User: How does this 65-residue minibinder sit on its target, a universal stress protein from Enterococcaceae?
Target: MPNKGSYKNILVAVDGSTASNIAFKEAIYIAKRNNAKLYVAQVINNKLNYLPKESIDILVEDCKNLFQELKDQAKNLDFEDVHSVIEVGSPKEVIATSIPKRENIDLIVLGATGKHFISGALMGSLTYHVAIHAECSVQIVR
Starting binder: DDDDDLSNTYILTIHKRKDDDGDQMYDLVIKNGNGIVFPEVTVDEKDYEEFLKLFLELQEKLASQ

Predicted starting complex, target first:
């Protein structure tokens, strides 16, 4: 049975959606209970990498603003060990593999649904990919 | 504050391990927002992939209602 005190580094992926906010709040609860570090990842999809640098800088600033809002929410829940990860790359690879290897993530927390895939995107593609390919434990929150 | 309207929230936790034969196994733990934990289920990779697909399709359908 995993396991009280078993998580030390928790990753949650956020994209500003309601589902990701629910996942973030659950991740805070788990991090508090485990005295774990919580990494909040925002991935700027590298399929946007043909945009001018100034456009990428605007997206990064938006990520910083969202992180500040999330940090304030965590503080209101009496948790402050929250760390921002803003990265340009493939969301699937960054969340399933890159950050977990780099930060020794032992739990990935995701929302059950993705952002704005109504117009024919693969259903749950990030969450499904991470649940299949991540080597550590995964929690899917509805 | 977790005791209010969390009964419609579901949390699936997936733990990944190898069995004695070295085959990939998945321990599935589901609880609702009120902390009720359903019996743990262990499945192999094939059943896990089918379960995960159906679970996520259902969550997306429910979110669209």
């Amino acid at each position: 049975m995993p396991n009280k005190g078993s998580y030390k580094n928790i990753l949650v992926a956020v994209d500003g959606s309601t589902a990701s906010n629910i996942a973030f709040k659950e991740a805070i609860y788990i991090a508090k209970r485990n005295n774990a570090k919580l990494y909040v990842a925002q991935v700027i999809n590298n399929k946007l990498n043909y945009l001018p640098k100034e456009s990428i800088d605007i997206l990064v600033e938006d990520c910083k603003n969202l992180f500040q809002e999330l940090k304030d929410q965590a503080k209101n829940l009496d948790f402050e060990d929250v760390h921002s990860v803003i990265e340009v790359g493939s969301p699937k690879e960054v969340i399933a593999t890159s950050i977990p290897k780099r930060e020794n993530i032992d739990l990935i927390v995701l929302g059950a649904t993705g952002k704005h895939f109504i117009s024919g995107a693969l259903m749950g593609s990030l969450t499904y990919h991470v649940a299949i390919h991540a080597e550590c434990s995964v929690q899917i929150v509805r | 504050d977790d005791d209010d309207d969390l009964s419609n929230t579901y949390i699936l936790t997936i733990h990944k391990r190898k069995d004695d034969d070295g085959d990939q196994m998945y321990d599935l733990v589901i609880k609702n927002g009120n902390g009720i934990v359903f019996p743990e289920v262990t499945v192999d990779e094939k059943d896990y992939e089918e379960f995960l697909k159906l679970f996520l399709e259902l969550q997306e359908k429910l979110a669209s209602q």

Model: Every structure here, and every gain, loss or tie, is a computational estimate. The binder's first strand pairs with a target strand, with Tyr10, Leu12 and Ile14 making backbone hydrogen bonds to target Arg142, Ile140 and Val138. The binder's helix lies against target Tyr128, Ala131, Ile132 and Ile140.

User: How does a candidate with isoleucine 14 to leucine and glutamate 60 to tryptophan bind compared with the start?

Model: More weakly, by prediction. Ile14 pairs with target Val138 and Glu60 touches target Thr113 and Met123, but the candidate has no reliable pose, leaving the cause unclear.

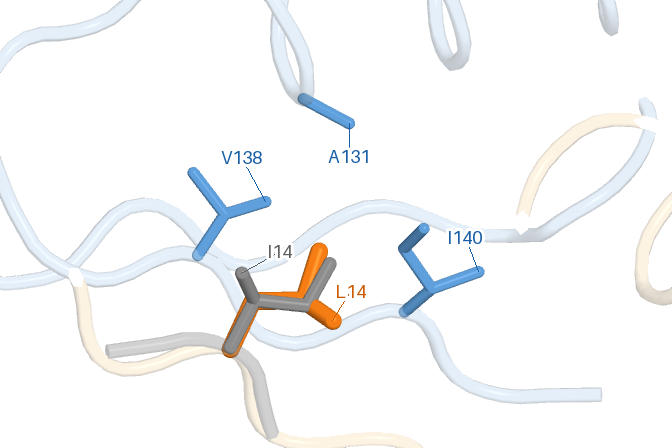
Isoleucine 14 to leucine near Ala131, Val138 and Ile140, with the old side chain gray, the new orange and target residues blue. These views use one predicted model apiece and draw its polar contacts as dashes; the text follows the consensus of the predictions, so the two can differ.

User: Is binding tighter or looser with isoleucine 14 to histidine and lysine 16 to methionine?

Model: Far looser in the prediction, again without a dependable pose. Methionine cannot replace Lys16's hydrogen bonds to the backbone of target Ala131, Ile132 and Ala134, though either mutation could be responsible.

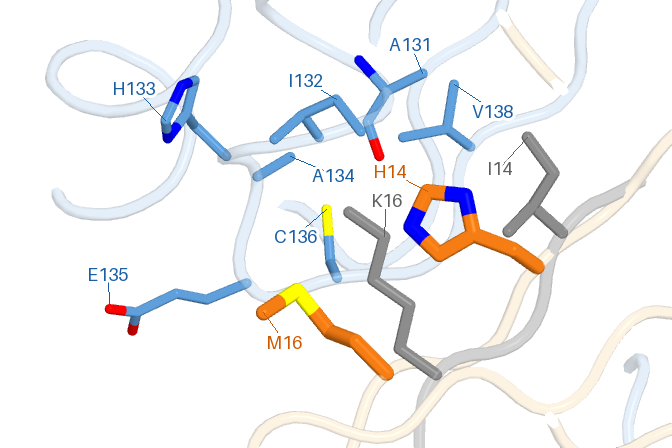
Lysine 16 to methionine and isoleucine 14 to histidine, near target Ala131 through Cys136 and Val138.

User: Do leucine 56 to isoleucine and glutamate 57 to alanine hurt binding?

Model: Yes, they are predicted to. Binder position 56 keeps target Tyr128 but trades Ala112, Thr127 and Ile140 for Met123, which the shortened residue 57 releases. The helix may sit less snugly.

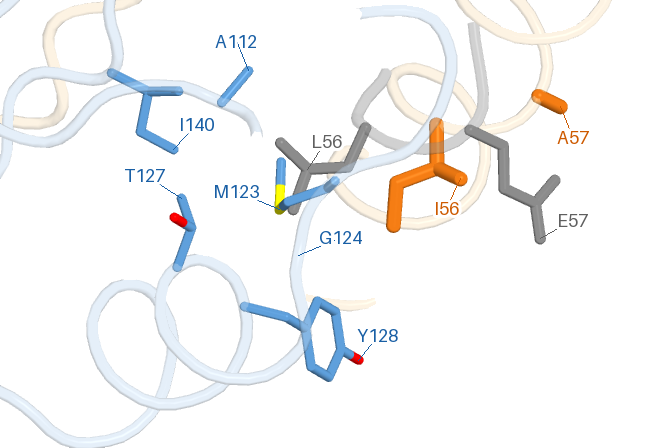
Leucine 56 to isoleucine and glutamate 57 to alanine, near target Met123, Tyr128 and Ile140.

User: Evaluate isoleucine 14 to tyrosine with glutamate 60 to aspartate.

Model: Predicted affinity falls sharply, and no trustworthy pose emerges. Isoleucine's branched side chain suits a strand, which may matter, but the shortened acid is also a suspect. The start remains the current lead.

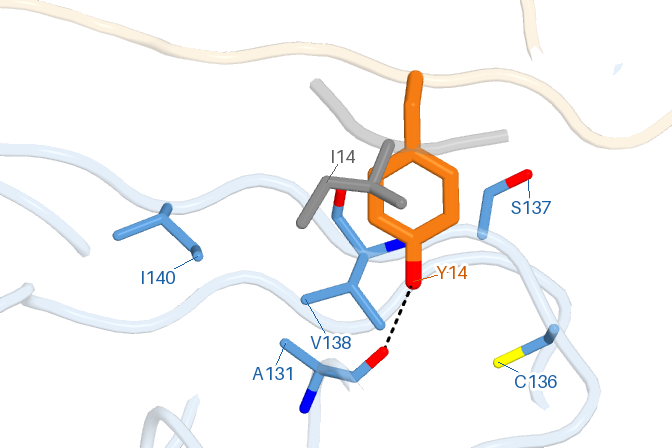
Isoleucine 14 to tyrosine, near target Ala131, Val138 and Ile140.

User: Are leucine 12 to phenylalanine and arginine 17 to tyrosine favourable?

Model: Yes, strongly so in the model, and this becomes the current lead. Phe12 holds target Ile140 as leucine does, and binder position 17 has no steady contact either way. Binder Lys16 loses target Ile132 but gains Cys136 and a backbone hydrogen bond to Ser137, while binder His15 switches from Ser137 to target Tyr7. The strand may settle better, though neither mutation's own contacts explain the gain.

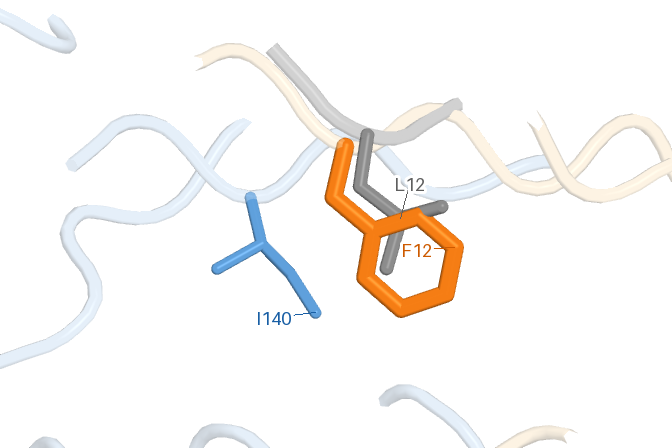
Leucine 12 to phenylalanine, beside target Ile140.

User: How does glutamine 59 to serine with glutamate 60 to alanine compare with the current lead?

Model: Its modelled binding is much weaker. In the lead, both helix residues rest against target Arg142. Ser59 hydrogen-bonds to that arginine but loses glutamine's bond to the target Ile140 backbone, perhaps for lack of reach. Ala60 shifts to target Leu122.

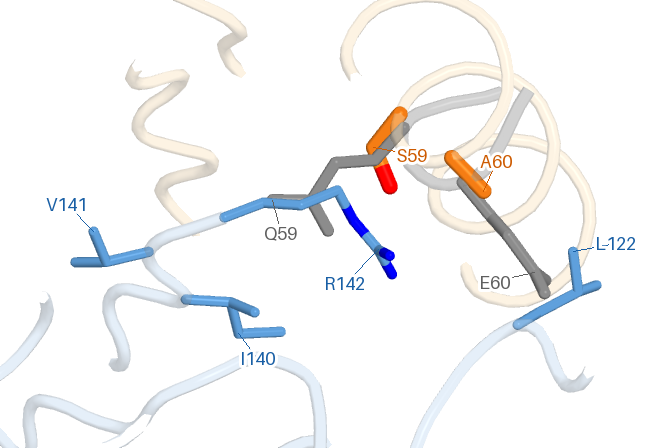
Glutamine 59 to serine and glutamate 60 to alanine, near target Leu122, Ile140 and Arg142.

User: Tighter or looser with isoleucine 14 to methionine, leucine 52 to glutamine and alanine 63 to serine?

Model: Much looser, as computed, and the binder shifts. Met14 still pairs with target Val138, but Gln52 keeps only Ile132 of leucine's target partners, losing Tyr128 and Ala131. Ser63 merely grazes target Arg142. A polar amide plausibly suits that hydrophobic patch poorly, although no mutation is isolated.

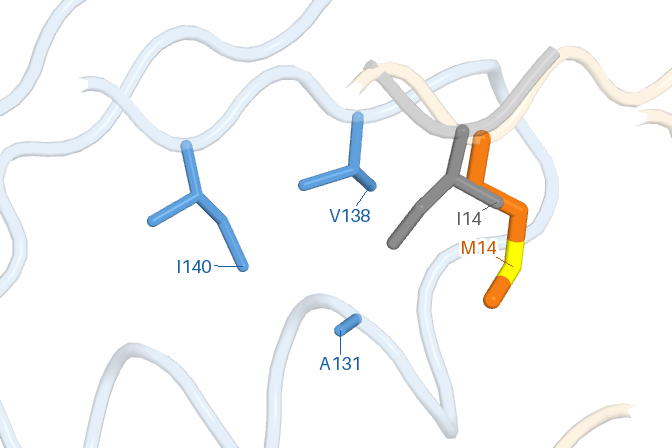
Isoleucine 14 to methionine, near target Ala131, Val138 and Ile140.

User: Do leucine 6 to arginine and glutamine 59 to serine hurt?

Model: Yes, predicted binding weakens. Loop residue Leu6 has no steady contact, whereas Arg6 forms a salt bridge with target Glu26 and lies against target Tyr29. Ser59 again gives up the target Ile140 backbone for a bond to Arg142, which may outweigh that gain.

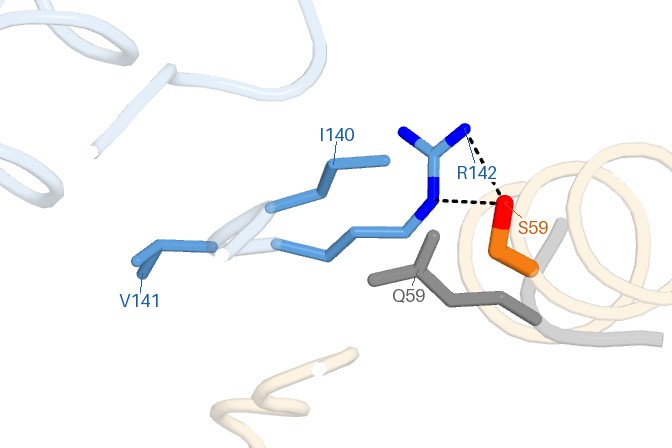
Glutamine 59 to serine, near target Ile140, Val141 and Arg142.

User: What do phenylalanine 12 to leucine and glutamate 57 to alanine do to affinity?

Model: Computed affinity drops steeply. Leu12 retains target Ile140, and binder position 57 has no steady partner before or after. The losses lie elsewhere: binder Lys16 releases target Cys136 and Ser137, and binder Glu49 loses its hydrogen bond to target Tyr128. Any effect seems indirect.

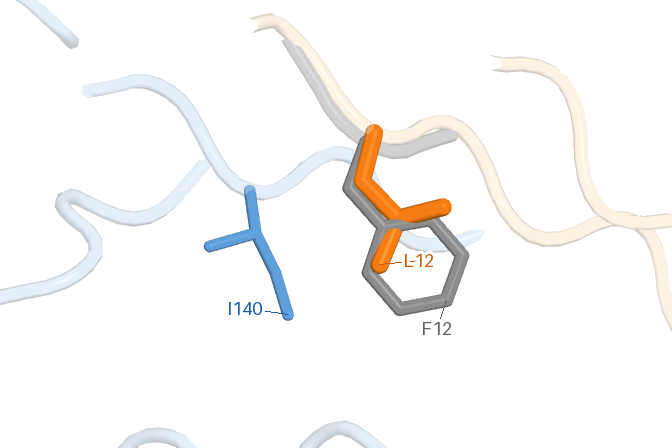
Phenylalanine 12 to leucine, beside target Ile140.

User: Are isoleucine 11 to asparagine and glutamate 60 to alanine favourable?

Model: They are predicted to be neutral, so the lead stays. On the strand, Asn11 replaces packing against target Glu26 with a hydrogen bond and still touches target Gln139. Ala60 keeps target Arg142, suggesting the acid is dispensable.

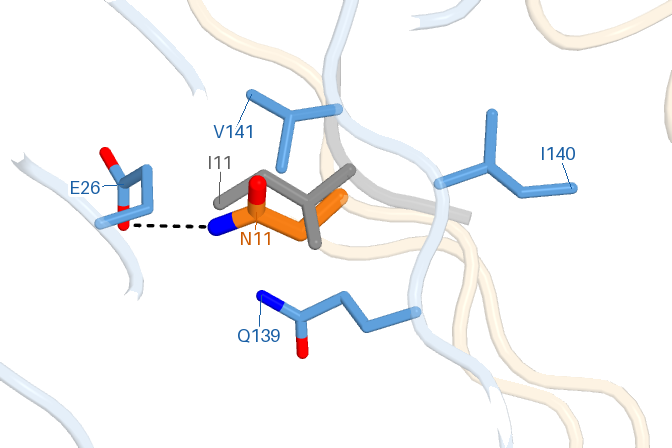
Isoleucine 11 to asparagine, near target Glu26 and Gln139.

User: How does a candidate with leucine 6 to arginine, leucine 56 to isoleucine and glutamate 60 to alanine compare?

Model: It is expected to bind more tightly and becomes the current lead. Arg6 again engages target Glu26 and Tyr29. Binder position 56 extends from target Tyr128 alone to hydrophobic Leu122 and Met123. Ala60 stays against target Arg142, to which binder Gln59 adds a hydrogen bond. Each mutation also appears in a losing candidate, so the combination seems to matter.

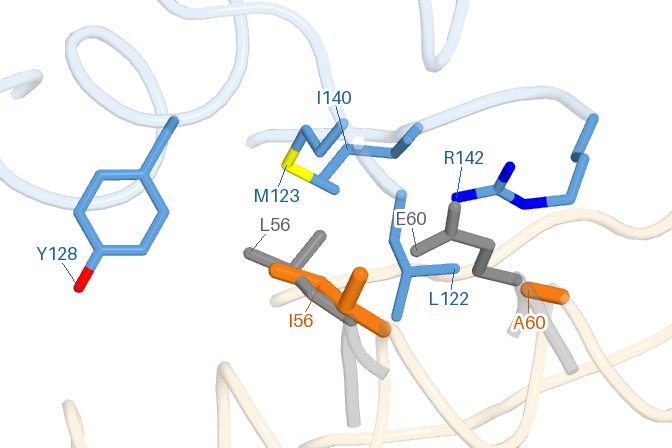
Leucine 56 to isoleucine and glutamate 60 to alanine, near target Leu122, Met123, Tyr128 and Arg142.

User: Tighter or looser with aspartate 5 to arginine and threonine 9 to isoleucine?

Model: Neither, by prediction, and the lead stands. Arg5 just brushes target Tyr29, where aspartate has no steady contact. Ile9 turns a glancing touch on target Ile22 into packing, but these loop contacts appear to add little.

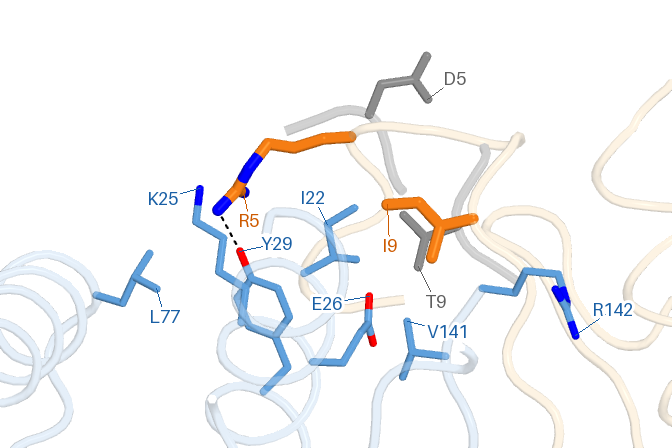
Threonine 9 to isoleucine and aspartate 5 to arginine, near target Ile22, Glu26 and Tyr29.

User: Do tyrosine 10 to threonine, tyrosine 48 to isoleucine and lysine 53 to leucine hurt?

Model: Yes, modelled binding suffers. Thr10 preserves the backbone pairing with target Arg142, and Leu53 still meets target Tyr128. Ile48 keeps target Ile132 but loses tyrosine's packing and hydrogen bond with target Ala131, making the missing phenol a plausible cause.

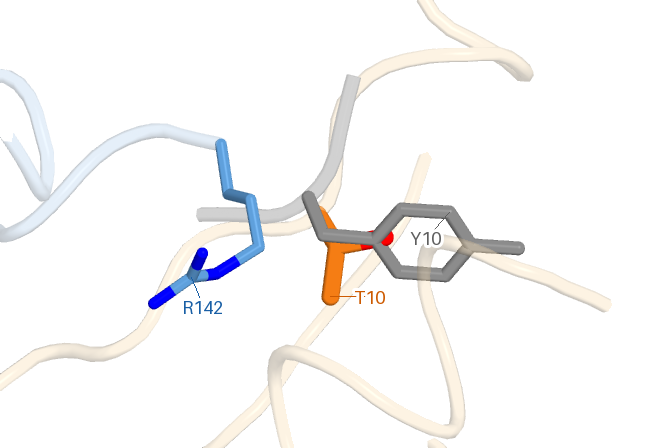
Tyrosine 10 to threonine, beside target Arg142.

User: Evaluate asparagine 8 to arginine, isoleucine 11 to asparagine and phenylalanine 12 to leucine.

Model: Predicted affinity is essentially unchanged, so none is kept. Binder position 8 only skims target Arg142 either way, Asn11 hydrogen-bonds to target Glu26, and Leu12 retains target Ile140. Phenylalanine looks replaceable in this setting.

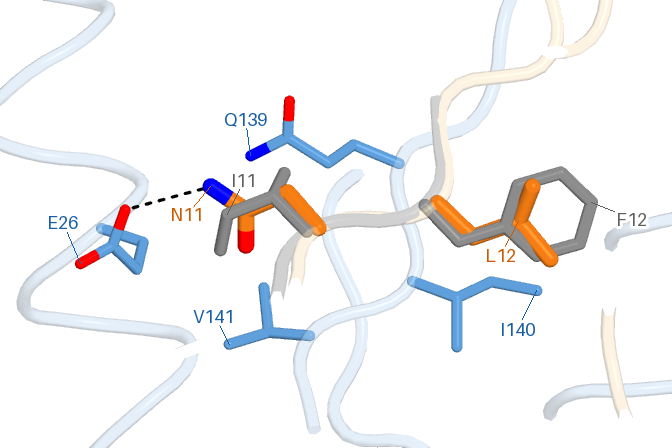
Isoleucine 11 to asparagine and phenylalanine 12 to leucine, near target Glu26, Gln139 and Ile140.

User: Are isoleucine 11 to asparagine and threonine 13 to valine favourable?

Model: Yes, the prediction improves, making this the current lead. Val13 swaps threonine's hydrogen bond to target Gln139 for packing, while Asn11 adds hydrogen bonds to both Gln139 and target Glu26. Since earlier Asn11 candidates only tie, valine may help by freeing Gln139 for the asparagine.

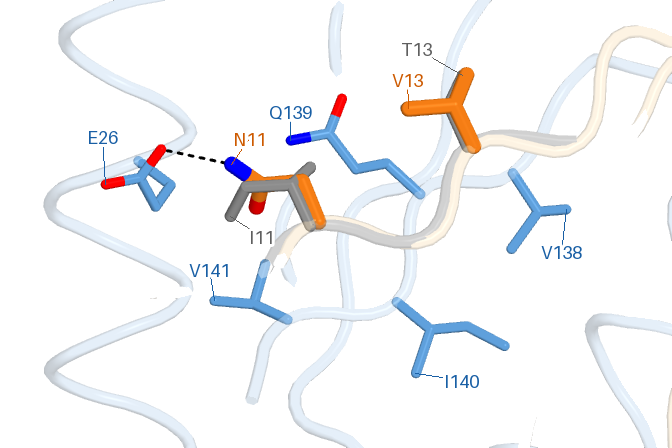
Isoleucine 11 to asparagine and threonine 13 to valine, near target Glu26 and Gln139.

User: How do phenylalanine 12 to leucine and glutamate 57 to alanine compare on this lead?

Model: Predicted binding is about equal, and the lead stays. Leu12 keeps target Ile140, while Ala57 loosens glutamate's contact with target Leu122. The same pair is costly earlier, so its effect evidently depends on the surrounding sequence.

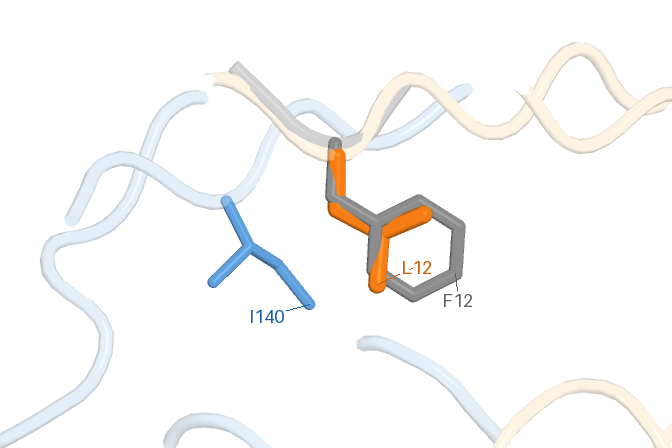
Phenylalanine 12 to leucine, beside target Ile140.

User: Which design comes out best?

Model: The current lead, carrying Arg6, Asn11, Phe12, Val13, Tyr17, Ile56 and Ala60. It has a confidently modelled interface and far better predicted binding than the start.
Final binder: DDDDDRSNTYNFVIHKYKDDDGDQMYDLVIKNGNGIVFPEVTVDEKDYEEFLKLFIELQAKLASQ

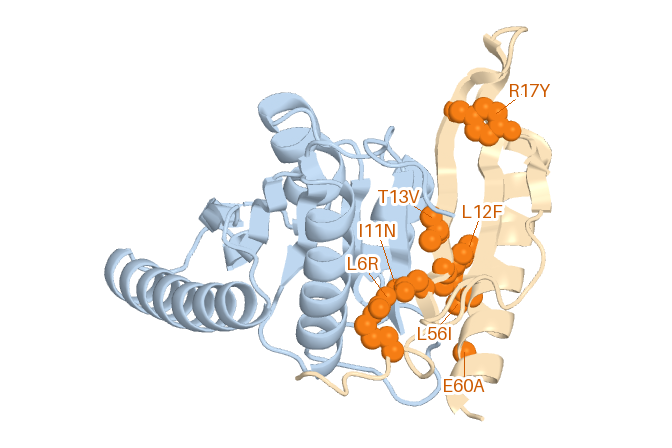
The final complex, with the target pale blue, the binder pale orange and side chains that differ from the start as orange spheres.

User: What does this target want from a binder?

Model: The predictions favor a strand pairing through binder positions 10, 12 and 14 with target Arg142, Ile140 and Val138. Position 12 suits a hydrophobic side chain, with phenylalanine the safer choice. Lys16 supplies a donor for target backbone carbonyls, Asn11 beside Val13 serves target Glu26 and Gln139, and Arg6 offers Glu26 a positive charge, despite nearby target Arg33.

On the helix, they favor Tyr48's ring and hydroxyl at target Ala131, hydrophobic Leu52 and Ile56 against the target surface from Leu122 to Ile132, and Gln59's long amide reaching the target Ile140 backbone. Alanine suffices at 60.

They argue against replacing Ile14 or Lys16, making 52 polar, removing Tyr48's phenol or shortening Gln59, though each warning comes from combined mutations.